The site on this PepSY domain-containing protein from Aliiroseovarius posed a problem of mixed chemistry. Its strands presented backbone hydrogen-bonding groups alongside nonpolar valine and isoleucine side chains, with polar and charged residues close by. A binder covering such a surface has to compensate for the water it strips from the polar groups. All structures and changes in binding described here came from computation, and none was measured.

Target sequence: MQLTPQLGGALLAVRRANVYIAEEVTSCGFETQGVVRNADLPRSIAVAPGKIYNLRTVFETVGRQIDGTVVVDHLFEPKPGARYELRMTSNRDGHIVHLLENGRVLPLRRPCLTNTTSAYGREQSAK

Starting minibinder, 82 residues: EEERYDLNGYTLVFRDDIWYIIQDSTGEEIISIDSKTGKIYGPGNIYAPVESVEISEDRNTITFYFENGIELILTLKPPPLQ

This is the structural model for those sequences.
């Protein structure tokens, strides 16, 4: 699948997008498979049909008084032969993350929130 | 019908369906978030209504949970010494 950044910046703000890939291994349980950092975007990654993934997009801005973090999760199960794109837009107009299947935007599916203290919680507090 | 929360040199204000963060020393509005639309004057728009707001125990972090499942986490930096 393709990971496509569309990042624009204000003059005094830094915008970064990182993509965390996790596989559902138990009910509401995820294991991190990899991280694609902003410097490595755009990038193509492999996803396996029959597995359930969460794609966590994290937008980060650094301000003089406030740092801002926007987190968007997409739960999906890839279909055989389908083409996927995660289109990550962050600029002064807004933050939009679309998961496309064969060029069509899929509805947002959220992961089970009861497992937020595993991989996702550690990532937010890792500074 | 205004709500105010003290945040270590900043004040979080809710008025007329808009969340504001004000720097206490200057009176400067740092960011505002329209709770009905998710329009943000600052780090960019979410385009969904605010579902809930959480202030951390140390009052240095504010998390906005939006109805579309997006989270906005704001980390306040210490203001300049006076």

Target residues are always identified as such, and all others belong to the binder. In the starting design, the first running best, the backbones of E71, I73, T75 and K77 paired with target V71, T69, D67 and Q65, respectively. I21, I30, L74 and L76 gathered around target I66, while the loop from P43 to Y47 reached target V70, D93, H95 and I96.

## Step 1: positions 1 and 47

Swapping E to N at position 1 and Y to N at position 47 was predicted to be tolerated. Y47 had hydrogen-bonded to the backbone of target D93 and rested against target I96, whereas N47 made no lasting contact, suggesting that those interactions were dispensable. Neither residue at position 1 engaged the target steadily. The starting design remained the running best.

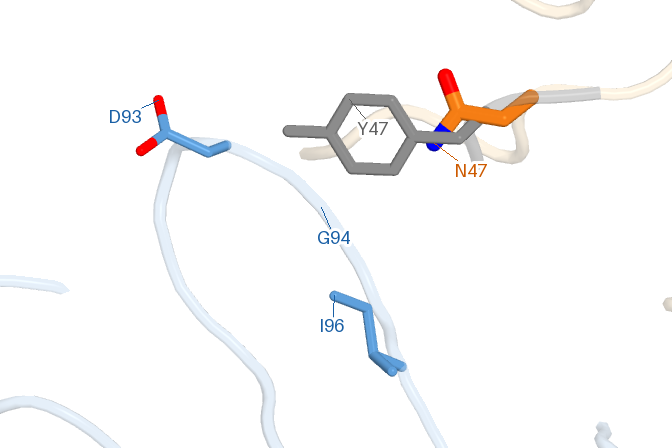
Y to N at position 47 near target D93, G94 and I96, with the old side chain gray, the new one orange and target residues blue. Each close-up shows one of several predicted models, with close polar atoms joined by dashes; only those that persist from model to model count as bonds in the text.

## Step 2: positions 73 and 74

With I to N at position 73 and L to E at position 74, the design ranked worse. These strand residues had lain against target T69 and I66, respectively, and the variant could not be placed reliably. A carboxylate beside a nonpolar isoleucine was a plausible cost, although either swap could have contributed.

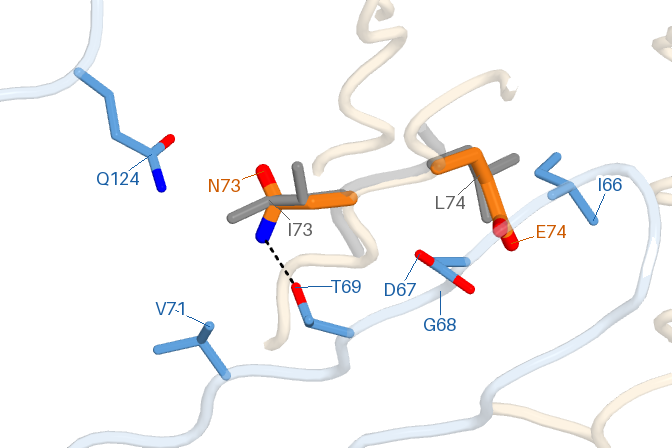
I to N at position 73 and L to E at position 74, with target I66, D67, G68 and T69.

## Step 3: positions 10 and 69

The pairing of Y to T at position 10 with G to D at position 69 was predicted to be damaging. Y10 had leaned on target Q65, and G69 had only grazed target V71 and R110. The new arrangement was uncertain, so contacts could not explain the loss.

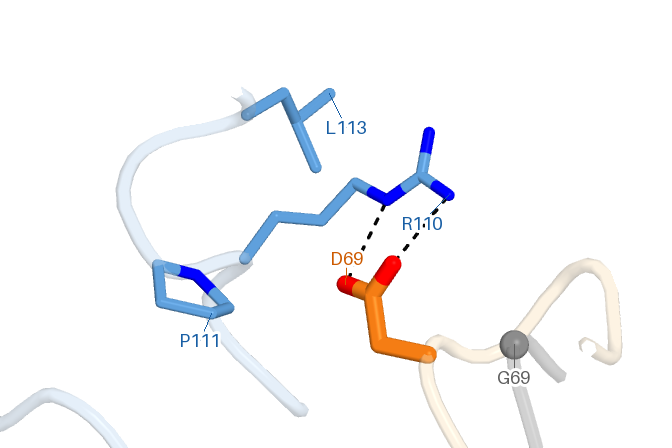
G to D at position 69, with target R110, P111 and L113.

## Step 4: positions 45 and 47

A variant carrying N to P at position 45 and Y to K at position 47 was predicted to bind worse. Both original residues had hydrogen-bonned to the backbone of target D93, and N45 had also paired backbone to backbone with target H95. No dependable pose emerged. Proline, which restricts the backbone and lacks an amide hydrogen, may have disturbed the loop, but the lysine could not be excluded.

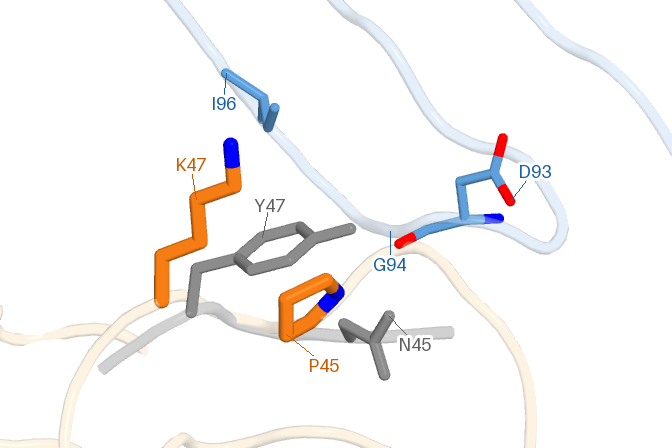
N to P at position 45 and Y to K at position 47, overlaid on the earlier design's pose beside target D93, G94 and I96.

## Step 5: positions 10 and 45

Y to H at position 10, together with N to V at position 45, left the ranking about the same. H10 lost steady contact with target Q65, and V45 merely brushed target D93, G94 and H95, without the asparagine's hydrogen bonds. Neither original side chain therefore appeared essential.

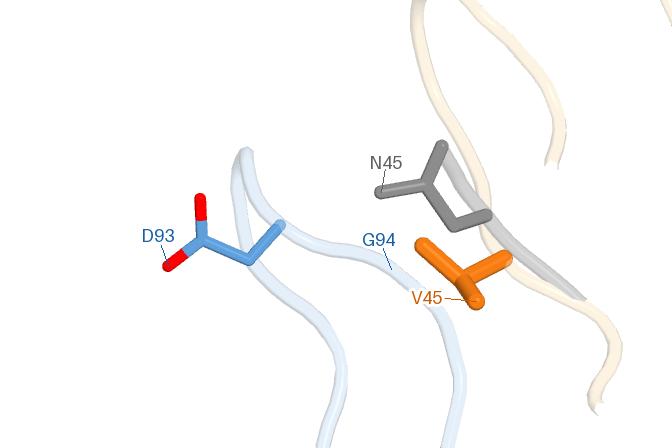
N to V at position 45, with target D93 and G94.

## Step 6: positions 73 and 76

Swapping I to M at position 73 and L to R at position 76 gave a design that ranked worse. M73 kept the backbone bond to target T69 but no longer nestled against it. R76 gave up target I66 and only skimmed target Q65. Elsewhere, I30 lost both those partners and E28 its hydrogen bond, despite new contacts from Y10 and K77. The added charge may have disrupted the nonpolar cluster around target I66.

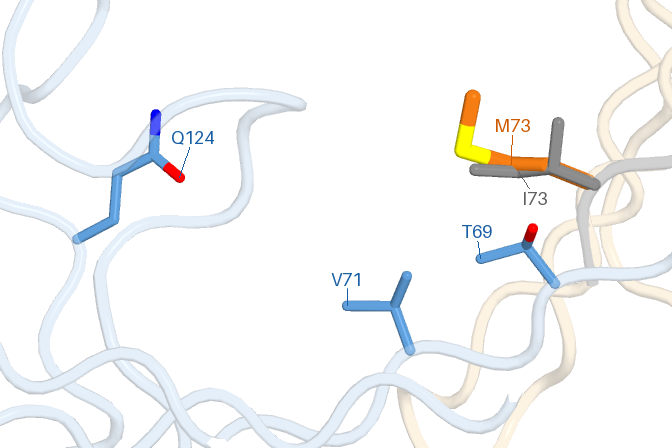
I to M at position 73, with target T69, V71 and Q124.

## Step 7: positions 46 and 68

I to L at position 46 and N to S at position 68 were together predicted to be tolerated. Residue 46 shifted from target V70 to target D93, G94 and I96, while P43, N45 and Y47 each lost an interaction. Residue 68 stayed in glancing contact with target L108 and R110. The loop seemed to have traded one fit for a comparable one.

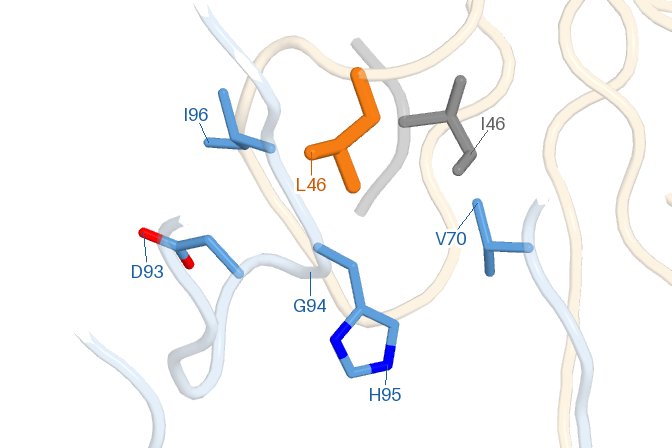
I to L at position 46, with target V70, D93, G94, H95 and I96.

## Step 8: positions 45 and 73

After N to H at position 45 and I to T at position 73, the design ranked level with the running best. H45 lay against target D93 instead of hydrogen-bonding to it, T73 lost its close fit against target T69, and E28 lost its bond to target Q65. The backbone bonds to target H95 and T69 survived, which may have cushioned the changes.

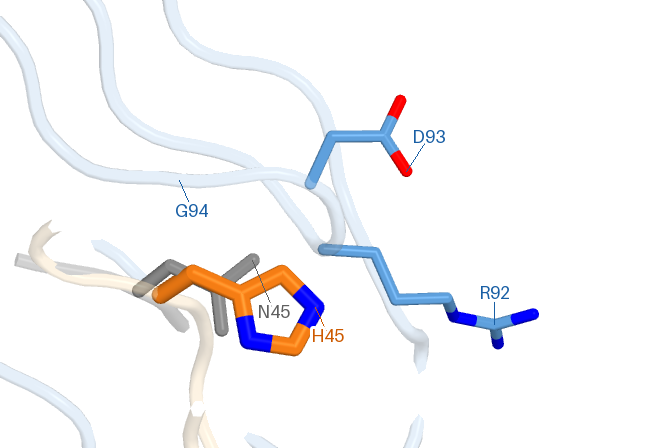
N to H at position 45, with target R92, D93 and G94.

## Step 9: positions 72 and 74

Combining L to F at position 72 with L to K at position 74 was predicted to be damaging. L72 had made only light contact with target T69 and V70, whereas L74 had sat against target I66. The variant's placement was unresolved. As in step 2, charge at position 74 was a suspect, though the bulkier F72 might also have interfered.

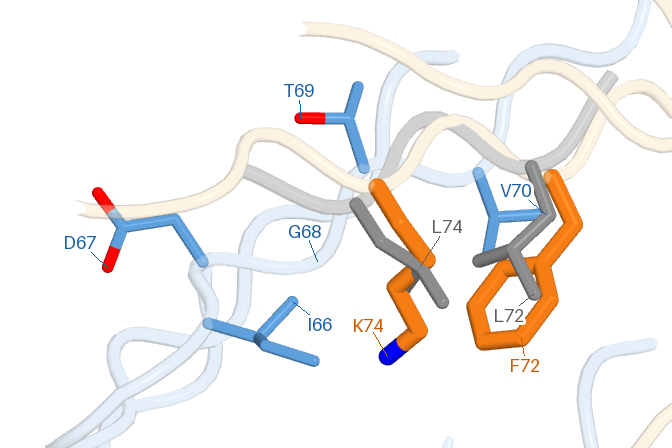
L to F at position 72 and L to K at position 74, with target I66 through V70.

## Step 10: positions 28 and 46

With E to L at position 28 and I to L at position 46, the design was predicted to bind worse. E28 had hydrogen-bonded to target Q65 and I46 had met target V70, but no reliable complex emerged for the variant. Because L46 had been tolerated in step 7, suspicion fell on L28. The hydrogen bond alone was an unlikely explanation, since step 8 had lost it without penalty.

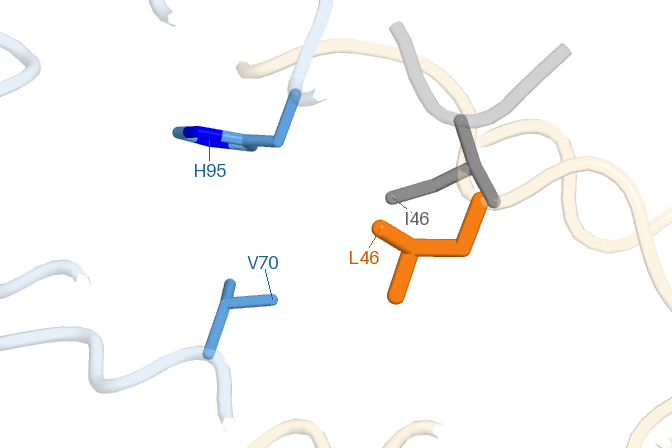
I to L at position 46, with target V70 and H95.

## Step 11: positions 72 and 76

The double swap of L to K at position 72 and L to K at position 76 ranked worse. The leucines had grazed target T69 and V70 and flanked target I66, respectively. The new contacts could not be trusted, but the result fitted the idea that charges suited this nonpolar stretch poorly.

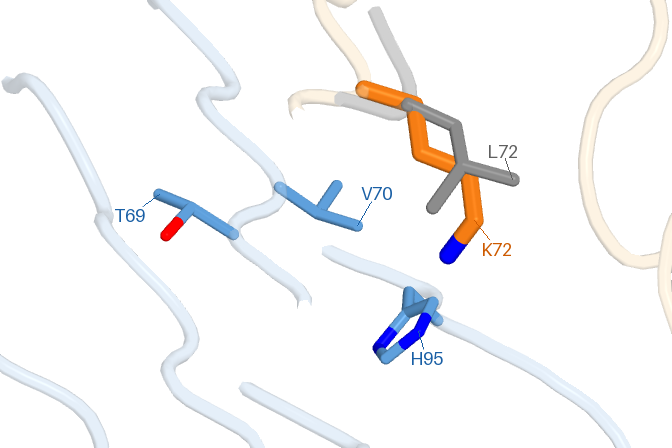
L to K at position 72, with target T69, V70 and H95.

## Step 12: positions 23 and 74

Q to N at position 23 and L to H at position 74 left predicted binding essentially unchanged. The shorter amide still hydrogen-bonded to target Q65, and histidine took over the contact with target I66. Often neutral, histidine may have fitted where glutamate and lysine would have had to bury a charge.

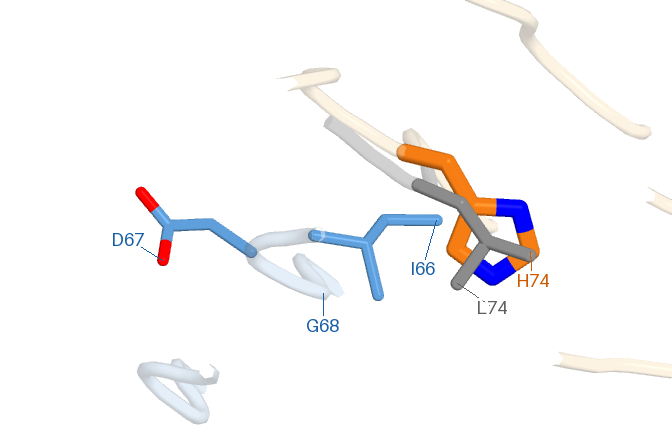
L to H at position 74, with target I66, D67 and G68.

## Step 13: positions 25 and 47

Swapping S to A at position 25 and Y to N at position 47 was predicted to be neutral. Residue 25 had no persistent target contact in either form. N47 again shed the tyrosine's interactions with target D93 and I96, echoing step 1, and L74 also lost contact with target I66. The starting design was still the running best.

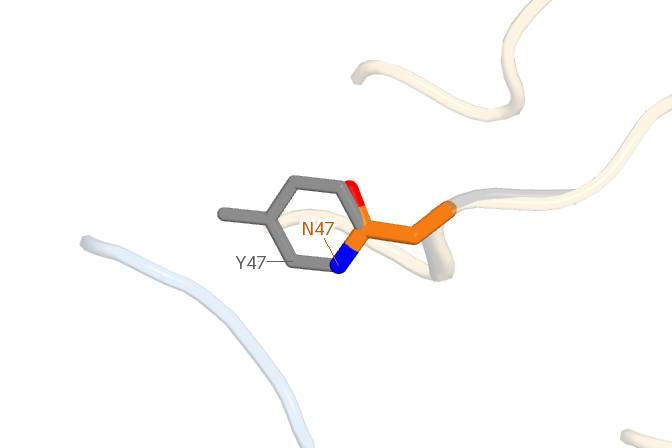
Y to N at position 47, with the old binder overlaid on the new pose and no target residue near enough to draw.

## Step 14: positions 18 and 71

I to T at position 18, with E to R at position 71, was predicted to be advantageous, and both swaps entered the running best. R71 kept the backbone bond to target V71, settled against that valine and formed a salt bridge with target D73, despite the like charge of nearby target R56. P43 also gained contact with target L12. Residue 18 had no steady contact before or after, making arginine the likelier contributor, though it was not tested alone.

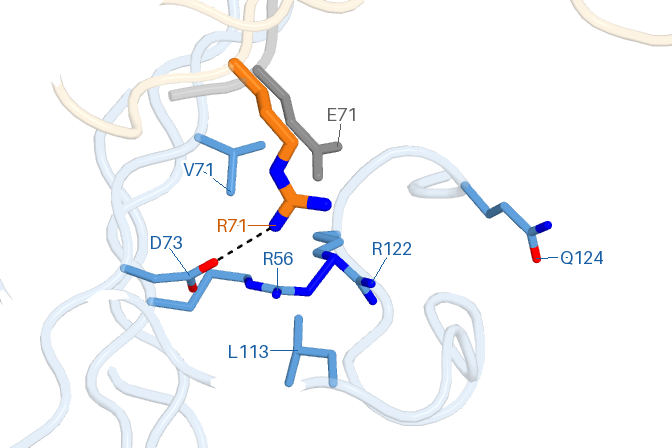
E to R at position 71, with target R56, V71 and D73.

## Step 15: positions 23 and 43

With Q to D at position 23 and P to F at position 43, the design ranked far better and became the running best. D23 preserved the hydrogen bond to target Q65. F43 kept the backbone bond to target H95 and exchanged proline's contact with target L12 for a broad fit against target T61, G68, V70 and H95. I31 reached target I66, I46 met target H95, and N45 added a backbone bond to target D93. Burial of the aromatic ring plausibly helped, but its effect could not be separated from that of D23.

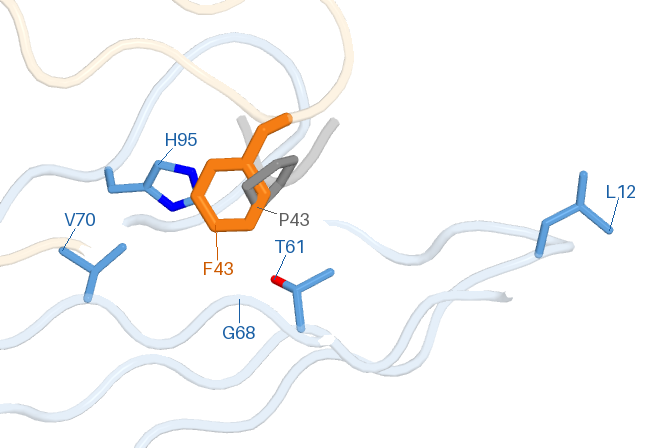
P to F at position 43, with target L12, T61, G68, V70 and H95.

## Step 16: positions 71 and 76

R to K at position 71 and L to V at position 76 ranked about the same as the running best and were not carried forward. K71 retained both interactions with target V71 without closely approaching target R56, and V76 still reached target I66. I31 lost contact with target I66, and E67 lost its backbone bond to target R110. Conserving charge and nonpolar character apparently sufficed.

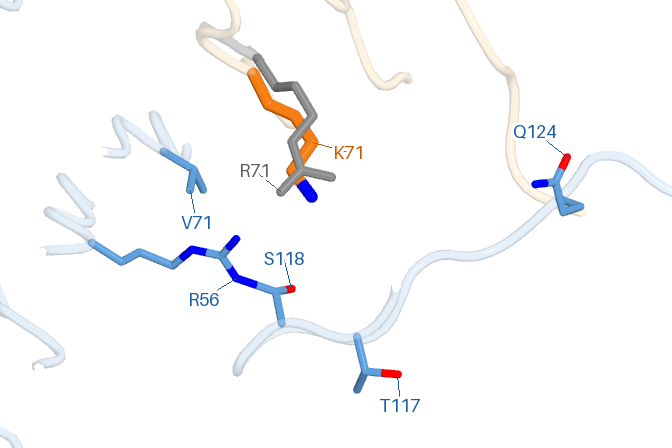
R to K at position 71, with target R56, V71 and Q124.

## The resulting design

The best design overall came from step 15 and ranked far better than the start, with a confidently predicted interface. It carried I to T at position 18, Q to D at position 23, P to F at position 43 and E to R at position 71.

Final sequence: EEERYDLNGYTLVFRDDTWYIIDDSTGEEIISIDSKTGKIYGFGNIYAPVESVEISEDRNTITFYFENGIRLILTLKPPPLQ

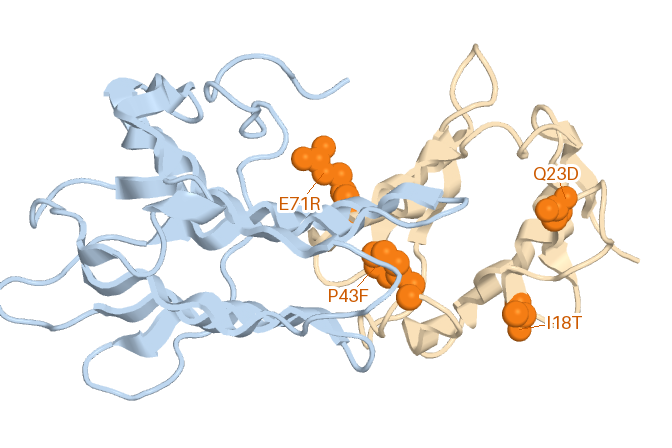
The whole final complex, with the target pale blue, the binder pale orange and side chains that differ from the start as orange spheres.

The predictions favored a binder whose backbone at positions 71, 73, 75 and 77 paired with the target, and whose uncharged, largely nonpolar side chains at 21, 30, 31, 74 and 76 surrounded target I66. They favored phenylalanine at 43, against target V70 and H95, in combination with aspartate at 23 as a hydrogen-bond partner for target Q65. A long, positive side chain suited position 71, perhaps through its fit against target V71, since the salt bridge to target D73 did not persist in the final design.

Positions 45 and 47 accepted several replacements. The changes to avoid, each seen only alongside another swap, were chiefly charges at 72, 74 or 76, and more tentatively proline at 45, aspartate at 69 and leucine at 28.